Scientist: The target is a bacterial HTH marR-type domain-containing protein.

Target sequence: MPTQEPIGLLVAVVRRRIKQAVSTMVREHDLSPQQFWTLVAIAKHEGVSLRELAELQRMDQPTACRVVAALARRRLVHSGADPADRRRSRLVLTPSGRSLAERLAPIAAAVRSAVEAGLTPSERTAVVAGLRKVIANLENSQVGSAKGSPLPGIDNR

Starting nanobody, numbered sequentially along the chain: QVQLVESGGGLVQAGGSLRLSCAASGSISSFRYMGWYRQAPGKERELVAAIFKTLGMTYYADSVKGRFTISRDNAKNTVYLQMNSLKPEDTAVYYCAADKRGSPYFYWGQGTQVTVSS

Structure prediction before any mutation:
Amino acid sequence: MPTQEPIGLLVAVVRRRIKQAVSTMVREHDLSPQQFWTLVAIAKHEGVSLRELAELQRMDQPTACRVVAALARRRLVHSGADPADRRRSRLVLTPSGRSLAERLAPIAAAVRSAVEAGLTPSERTAVVAGLRKVIANLENSQVGSAKGSPLPGIDNR
Amino acid sequence: QVQLVESGGGLVQAGGSLRLSCAASGSISSFRYMGWYRQAPGKERELVAAIFKTLGMTYYADSVKGRFTISRDNAKNTVYLQMNSLKPEDTAVYYCAADKRGSPYFYWGQGTQVTVSS
């Protein structure tokens, strides 16, 4: 009978391996992996607010702000007024940001393809659905947590 | 300064094969990756396949997986796209593209027409 590995260990390994691959591929563009994925996300969802971007990336808003500020300092992204509501700002690519995102798109596509290699459409759907449930469980459990315990076997060393 | 020249396009029956070539005027070892895009009339240009310097990693669009193979020959400064089991929907102008280290520009060839008749 096959040994069932803990889901938390598998997630940590997957996260680490994706980060390693991205880091290797984008180092020559002077981007961190986080800056890379954020720029790609803005390119895919032009017009999102900082809050919406943080939600899409499942990152806290201070981190999203810091990453977007770094991209803005490089003149890759800027905030524009929302045409439908001038009190809201929307993230858009500058011409330089759009050019760089175009050059990065093959890298993003390659990483995504490598992650999903060998998965059938039904397996992909099941993995996504399962991971969404796990995320929801952890978010719901944070109600009682002034400090959460790390999952066993997850170590960033 | 860098020139990319595509060749190998043409008219072919459905189910047939073509091999596209992209010759670079300089060493392709300086490119982070090279790839093939295609653009059908009235449609946006789409990435079809790419080959990366890093670990020889490759990418294929879902529509061509299992049918197309990208490869490179560093000695000839050339990247190839072997296209098998061609379908009418593969009809497009195919462009070679490259991302060179130290350049802010994506380099493009002039394109080569591939037409697949049913």

The structures and binding changes here all come from a computational model of the interface, not from measurement.

Does predicted binding survive D99→M + F106→Y intact?

Colleague: No, it weakens sharply, so the start remains the working design. In the binder's CDR3, D99 forms a salt bridge with target R103, and F106 rests against target E102 and R103. The candidate has no reliable pose. Losing the charge pair is a plausible cause, but the two edits can't be separated.

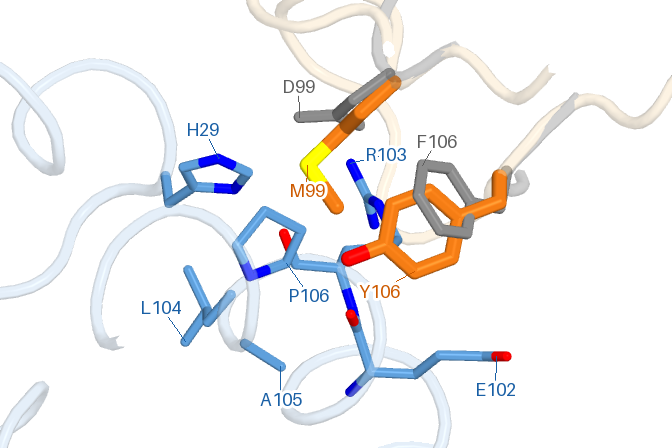
D99→M + F106→Y laid onto the earlier pose near target H29, E102 and R103, with old side chains gray, new ones orange and target residues blue. These views use one predicted model apiece and draw its polar contacts as dashes; the text goes by what most predictions agree on, which may be fewer bonds.

Scientist: I only have budget for candidates that improve predicted binding. Does S103→A qualify?

Colleague: It qualifies; predicted binding goes up, and this becomes the working design. In CDR3, serine makes a backbone hydrogen bond to target R103, which alanine only grazes in this model. Binder D99 now packs against that arginine, while binder R101 loses its packing on target E28. The serine hydroxyl seems dispensable, though these contacts don't clearly explain the gain.

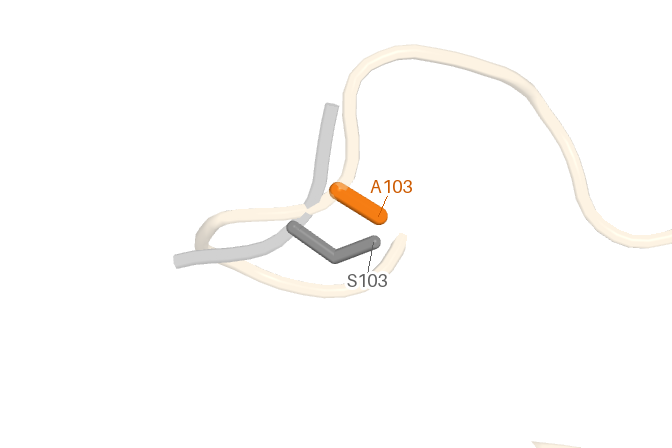
S103→A, with no target residue close enough to be drawn.

Scientist: Does Y33→Q outperform the working design?

Colleague: Yes, it is predicted to, and the edit is carried forward. At this CDR1 position, glutamine keeps tyrosine's hydrogen bond to the backbone of target R103 and its packing on target P106, but gives up target I107. Binder L55 gains contact with target A21, while binder F106 leaves target P106. A slimmer, flexible side chain may supply the same bond with less crowding.

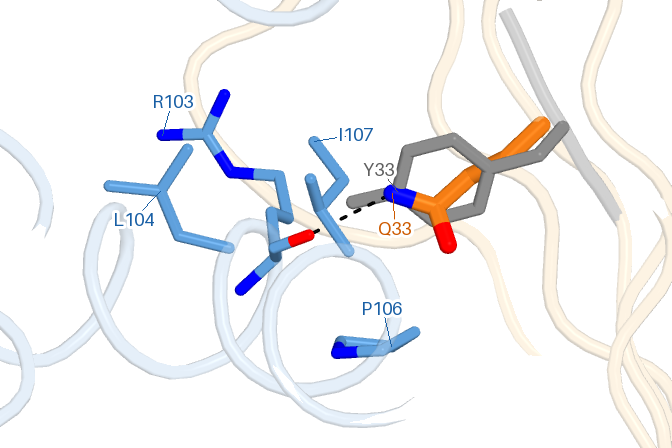
Y33→Q beside target R103, P106 and I107.

Scientist: For T54→W + A103→G, which way does predicted binding move?

Colleague: Downward, so neither edit stays. Tryptophan in CDR2 covers target T24 and M25, as threonine does, and glycine keeps a backbone bond to target R103 that alanine also shows in the working design. However, binder F52 loses target M25, and binder L55 loses target A21. The bulky ring may displace its neighbors, or glycine may loosen CDR3.

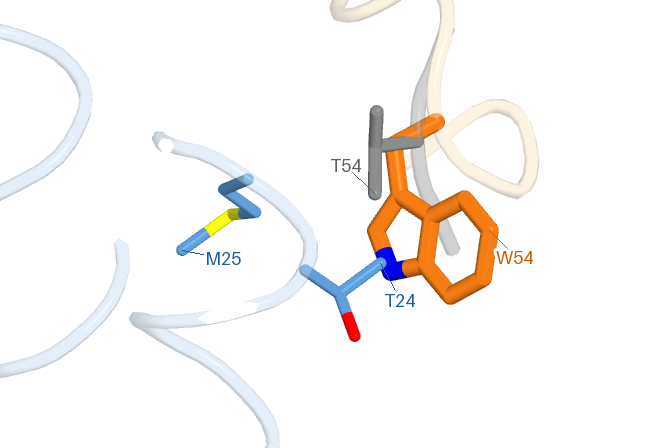
T54→W beside target T24 and M25.

Scientist: Does binding hold up with M57→T + R101→K?

Colleague: Yes, it is predicted to be intact, but without a gain the working design stays. In CDR2, M57 lies against target M25 and A110, whereas threonine finds no lasting contact. In CDR3, R101's salt bridge to target E28 fades to a glancing touch with lysine. Binder L55 also loses target A21. These contacts appear to be expendable here.

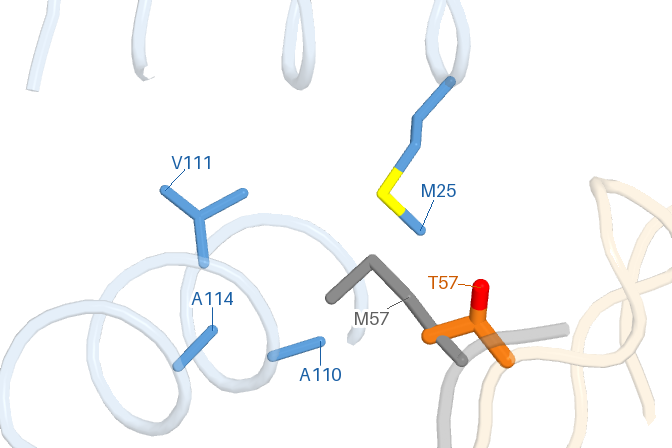
M57→T near target M25, A110, V111 and A114.

Scientist: Would Y59→Q + F106→L earn a place in my budget?

Colleague: It wouldn't; predicted binding falls steeply, and both edits are dropped. The binder's Y59, in CDR2, lies against target A109, A110 and S113, while its F106 covers target E102 and R103. With both rings gone, the model finds no dependable pose. Broad aromatic faces probably suit these helical surfaces, though either loss could be responsible.

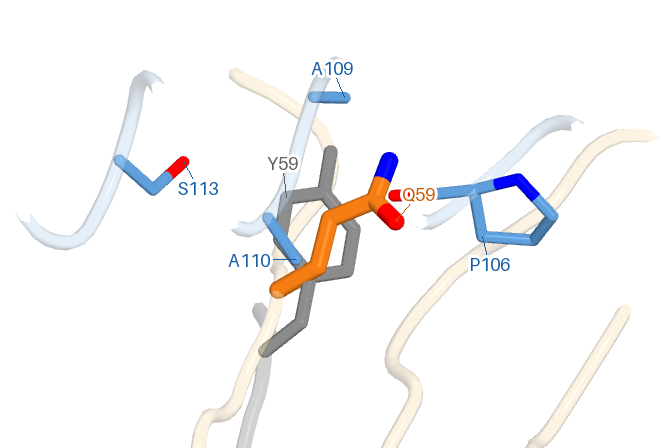
Y59→Q near target P106, A109, A110 and S113.

Scientist: Does P104→T beat the working design?

Colleague: No, they are predicted to perform alike, so proline stays. Both residues make backbone hydrogen bonds from CDR3 to target S99 and R103. Since the binder's main chain does the bonding, the side chain probably matters little.

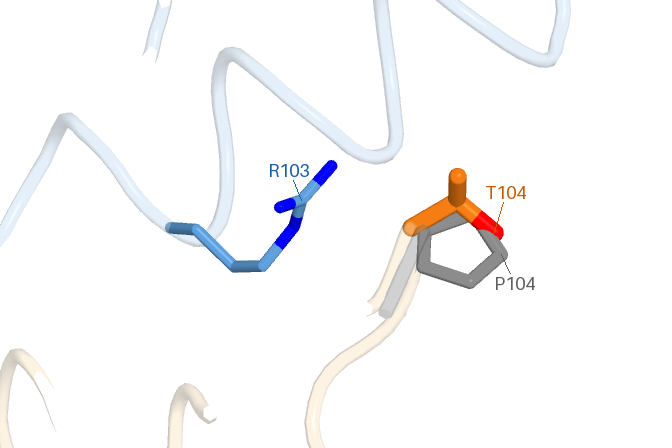
P104→T beside target R103.

Scientist: What is the direction of any change with R32→I + T54→K?

Colleague: Upward: predicted binding improves, and both edits join the working design. In CDR1, isoleucine keeps arginine's packing on target E28 and H29 without putting a positive charge near target R103. In CDR2, lysine keeps threonine's contact with target T24 but loses M25. Elsewhere, binder K53 gains a salt bridge to target E28, binder M57 reaches target V111, and binder D99 hydrogen-bonds to target H29. Relief of charge repulsion is a reasonable explanation, but neither edit can take the credit alone.

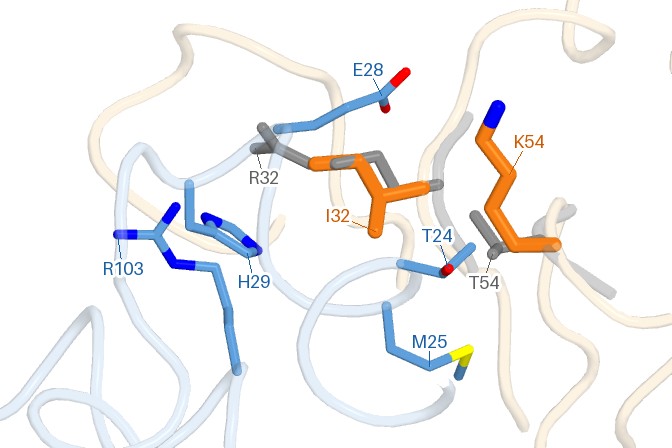
R32→I + T54→K near target T24, M25, E28, H29 and R103.

Scientist: Does binding come through Y105→H intact?

Colleague: Yes, the prediction is about level, and the working design keeps tyrosine. That CDR3 residue leans on target S99, while the smaller histidine only brushes target S99 and R103. This contact probably contributes little.

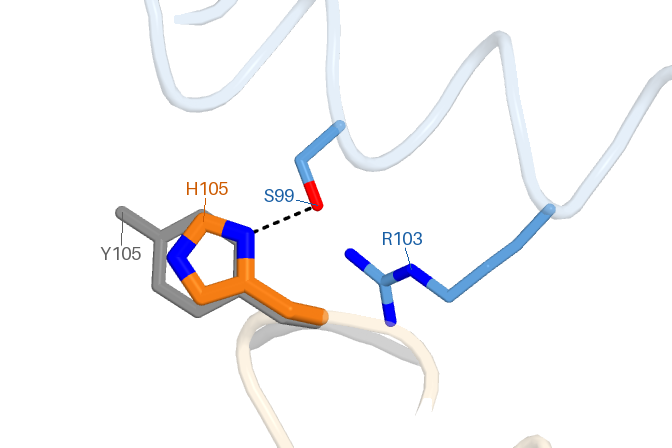
Y105→H near target S99 and R103.

Scientist: Still paying only for improvements, should I take F52→Y?

Colleague: No; predicted binding drops sharply, so phenylalanine stays. From CDR2 it nestles among target M25, P106, I107 and A110. Tyrosine keeps all of these and adds hydrogen bonds to the backbone of target P106 and I107, while binder K53 loses its salt bridge to target E28. The new bonds may not repay the cost of stripping water from a hydroxyl and fitting it into a snug, nonpolar site.

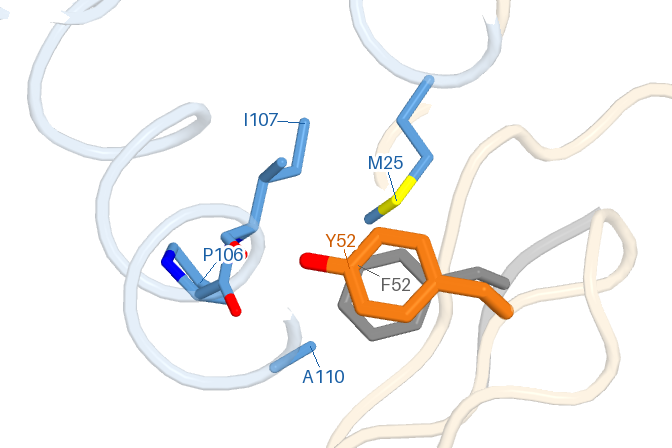
F52→Y among target M25, P106, I107 and A110.

Scientist: Does A50→I do better than the working design?

Colleague: No, it is predicted to underperform, and alanine stays. Either residue, at the base of CDR2, makes only marginal contact with target P106, and the candidate loses the packing of binder M57 on target V111. The branched side chain may nudge its own loop out of place without adding useful contact.

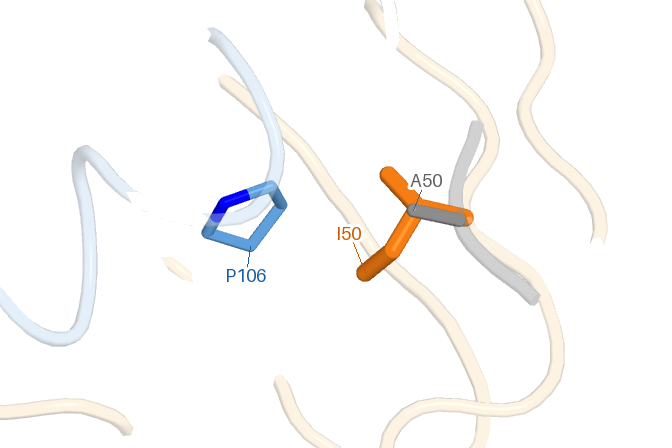
A50→I near target P106.

Scientist: Which direction does binding take with F52→I + K54→S?

Colleague: Downward: predicted binding deteriorates, and the candidate is set aside. Isoleucine keeps target M25 and I107 but misses P106 and A110, which phenylalanine reaches. Serine only skims target T24 and M25, whereas lysine packs against T24. The contacts of binder K53 and R101 with target E28 also go, as does that of binder M57 with target V111. An underfilled nonpolar site would explain the decline, though serine may share the blame.

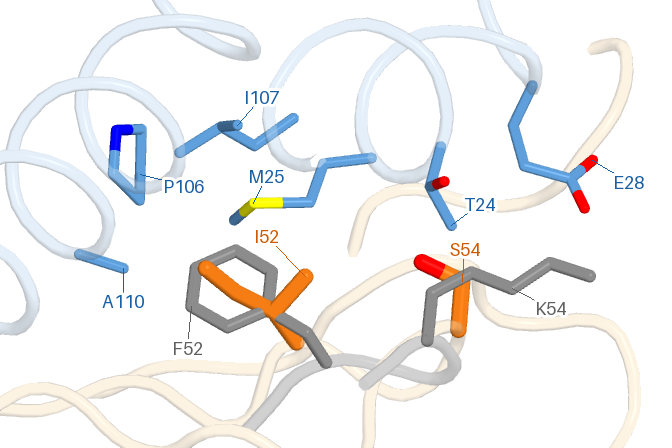
F52→I + K54→S near target T24, M25, P106, I107 and A110.

Scientist: Does binding withstand Y105→F + F106→A?

Colleague: No, it is predicted to weaken greatly, so neither edit is kept. Phenylalanine at binder 105 trades tyrosine's packing on target S99 for faint contact with S99 and R103. Alanine at binder 106 retains target R103 but loses E102, and the bridge from binder K53 to target E28 disappears. Because histidine is tolerated at 105 with similarly faint contacts, I suspect the loss of the F106 ring, though it isn't tested alone.

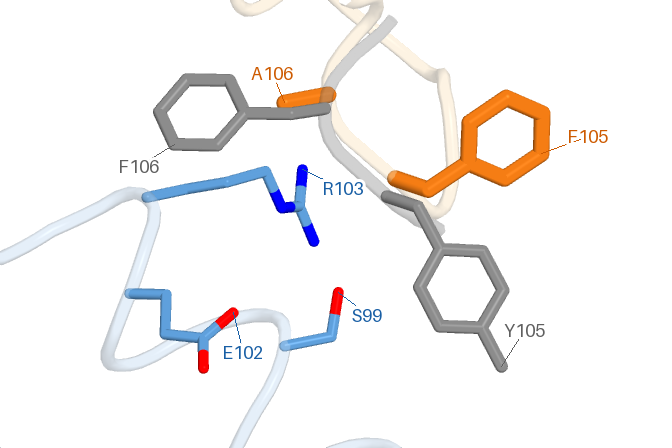
Y105→F + F106→A near target S99, E102 and R103.

Scientist: Does P104→R qualify for the budget?

Colleague: It doesn't; predicted binding is flat, and the working design is unchanged. Arginine keeps proline's backbone bonds to target S99 and R103, and binder R101 gains a salt bridge to target D30 without evident benefit. As with threonine, the main chain seems to be what counts here.

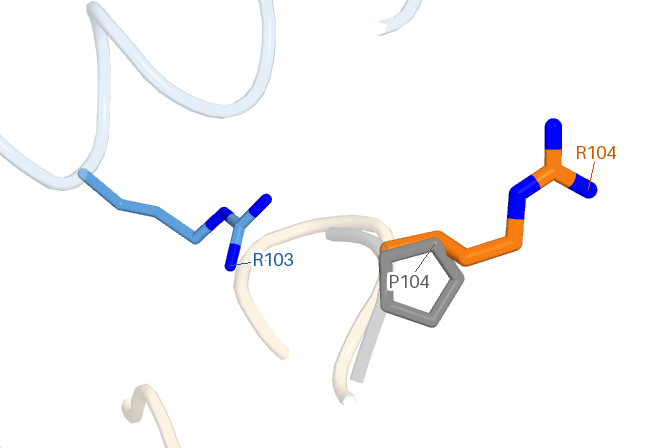
P104→R beside target R103.

Scientist: Does Y59→W + D99→T outperform the working design?

Colleague: No, it is predicted to underperform badly, and both edits are discarded. Tryptophan keeps tyrosine's packing on target A109 and A110 and adds a hydrogen bond to the A109 backbone. Threonine still touches target R103 but lacks aspartate's salt bridge to it and its hydrogen bond to target H29. Binder Q33 also loses target P106, and binder K53 its bridge to target E28. The missing negative charge is a likely cause, although the larger ring could also shift the fit.

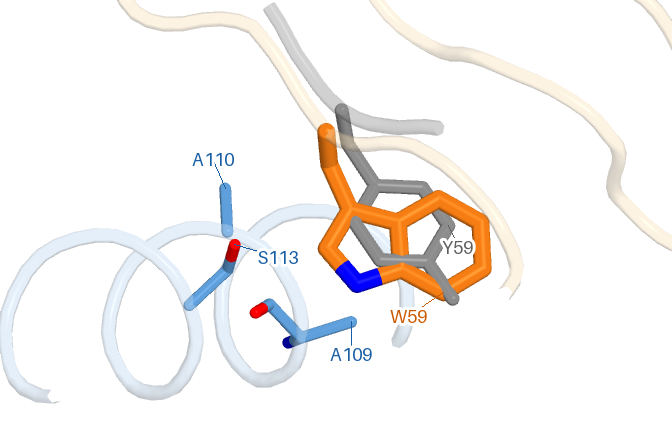
Y59→W beside target A109, A110 and S113.

Scientist: For I32→N, is there a change in either direction?

Colleague: None to speak of in the prediction, so isoleucine stays. Asparagine keeps the packing on target E28 but loses H29, and binder K53 again loses its bridge to target E28. That bridge therefore seems unlikely to explain the earlier declines by itself. Position 32 appears to accept polar or nonpolar neutral side chains.

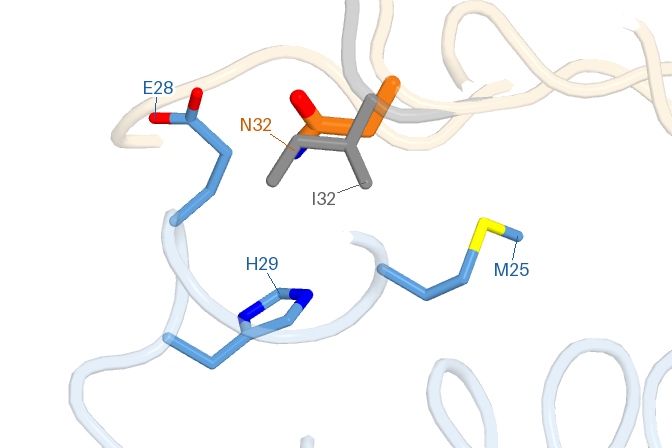
I32→N near target M25, E28 and H29.

Scientist: Which design is best overall?

Colleague: The one carrying R32→I + Y33→Q + T54→K + S103→A. It has a confidently modelled interface and is predicted to bind far better than the start.

Final sequence: QVQLVESGGGLVQAGGSLRLSCAASGSISSFIQMGWYRQAPGKERELVAAIFKKLGMTYYADSVKGRFTISRDNAKNTVYLQMNSLKPEDTAVYYCAADKRGAPYFYWGQGTQVTVSS

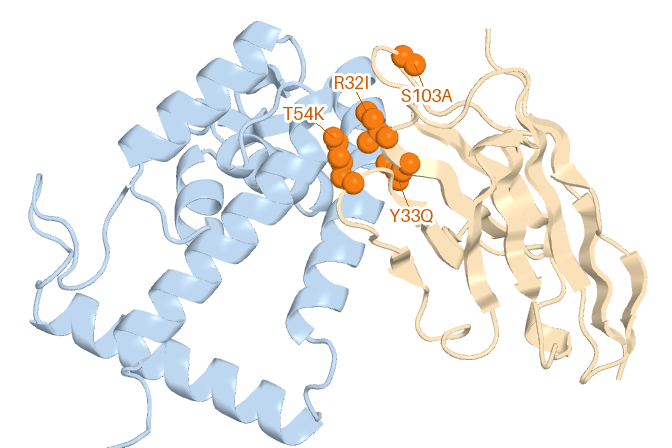
The final complex, with the target pale blue, the binder pale orange and the side chains that differ from the start as orange spheres.

Scientist: What does this target want from a binder?

Colleague: The predictions favor nonpolar cover for its helices, combined with polar partners for its R103. Binder 52 does best as phenylalanine, against target M25, P106, I107 and A110. Around target R103, they favor aspartate at binder 99, phenylalanine at 106, glutamine at 33 and alanine at 103, with backbone bonds from 103 and 104. Tyrosine at binder 59, over target A109 and A110, is also worth keeping. The evidence for 59, 99 and 106 comes only from paired edits.

A neutral residue at binder 32 seems to suit the spot near target R103, while binder 57, 101, 104 and 105 tolerate the substitutions tried. The predictions argue against a hydroxyl on the ring at 52, added bulk at 50 and, less certainly, tryptophan at 54. An extra hydrogen bond or salt bridge doesn't by itself raise predicted binding, so they favor preserving the nonpolar fit and the charge pairing with target R103.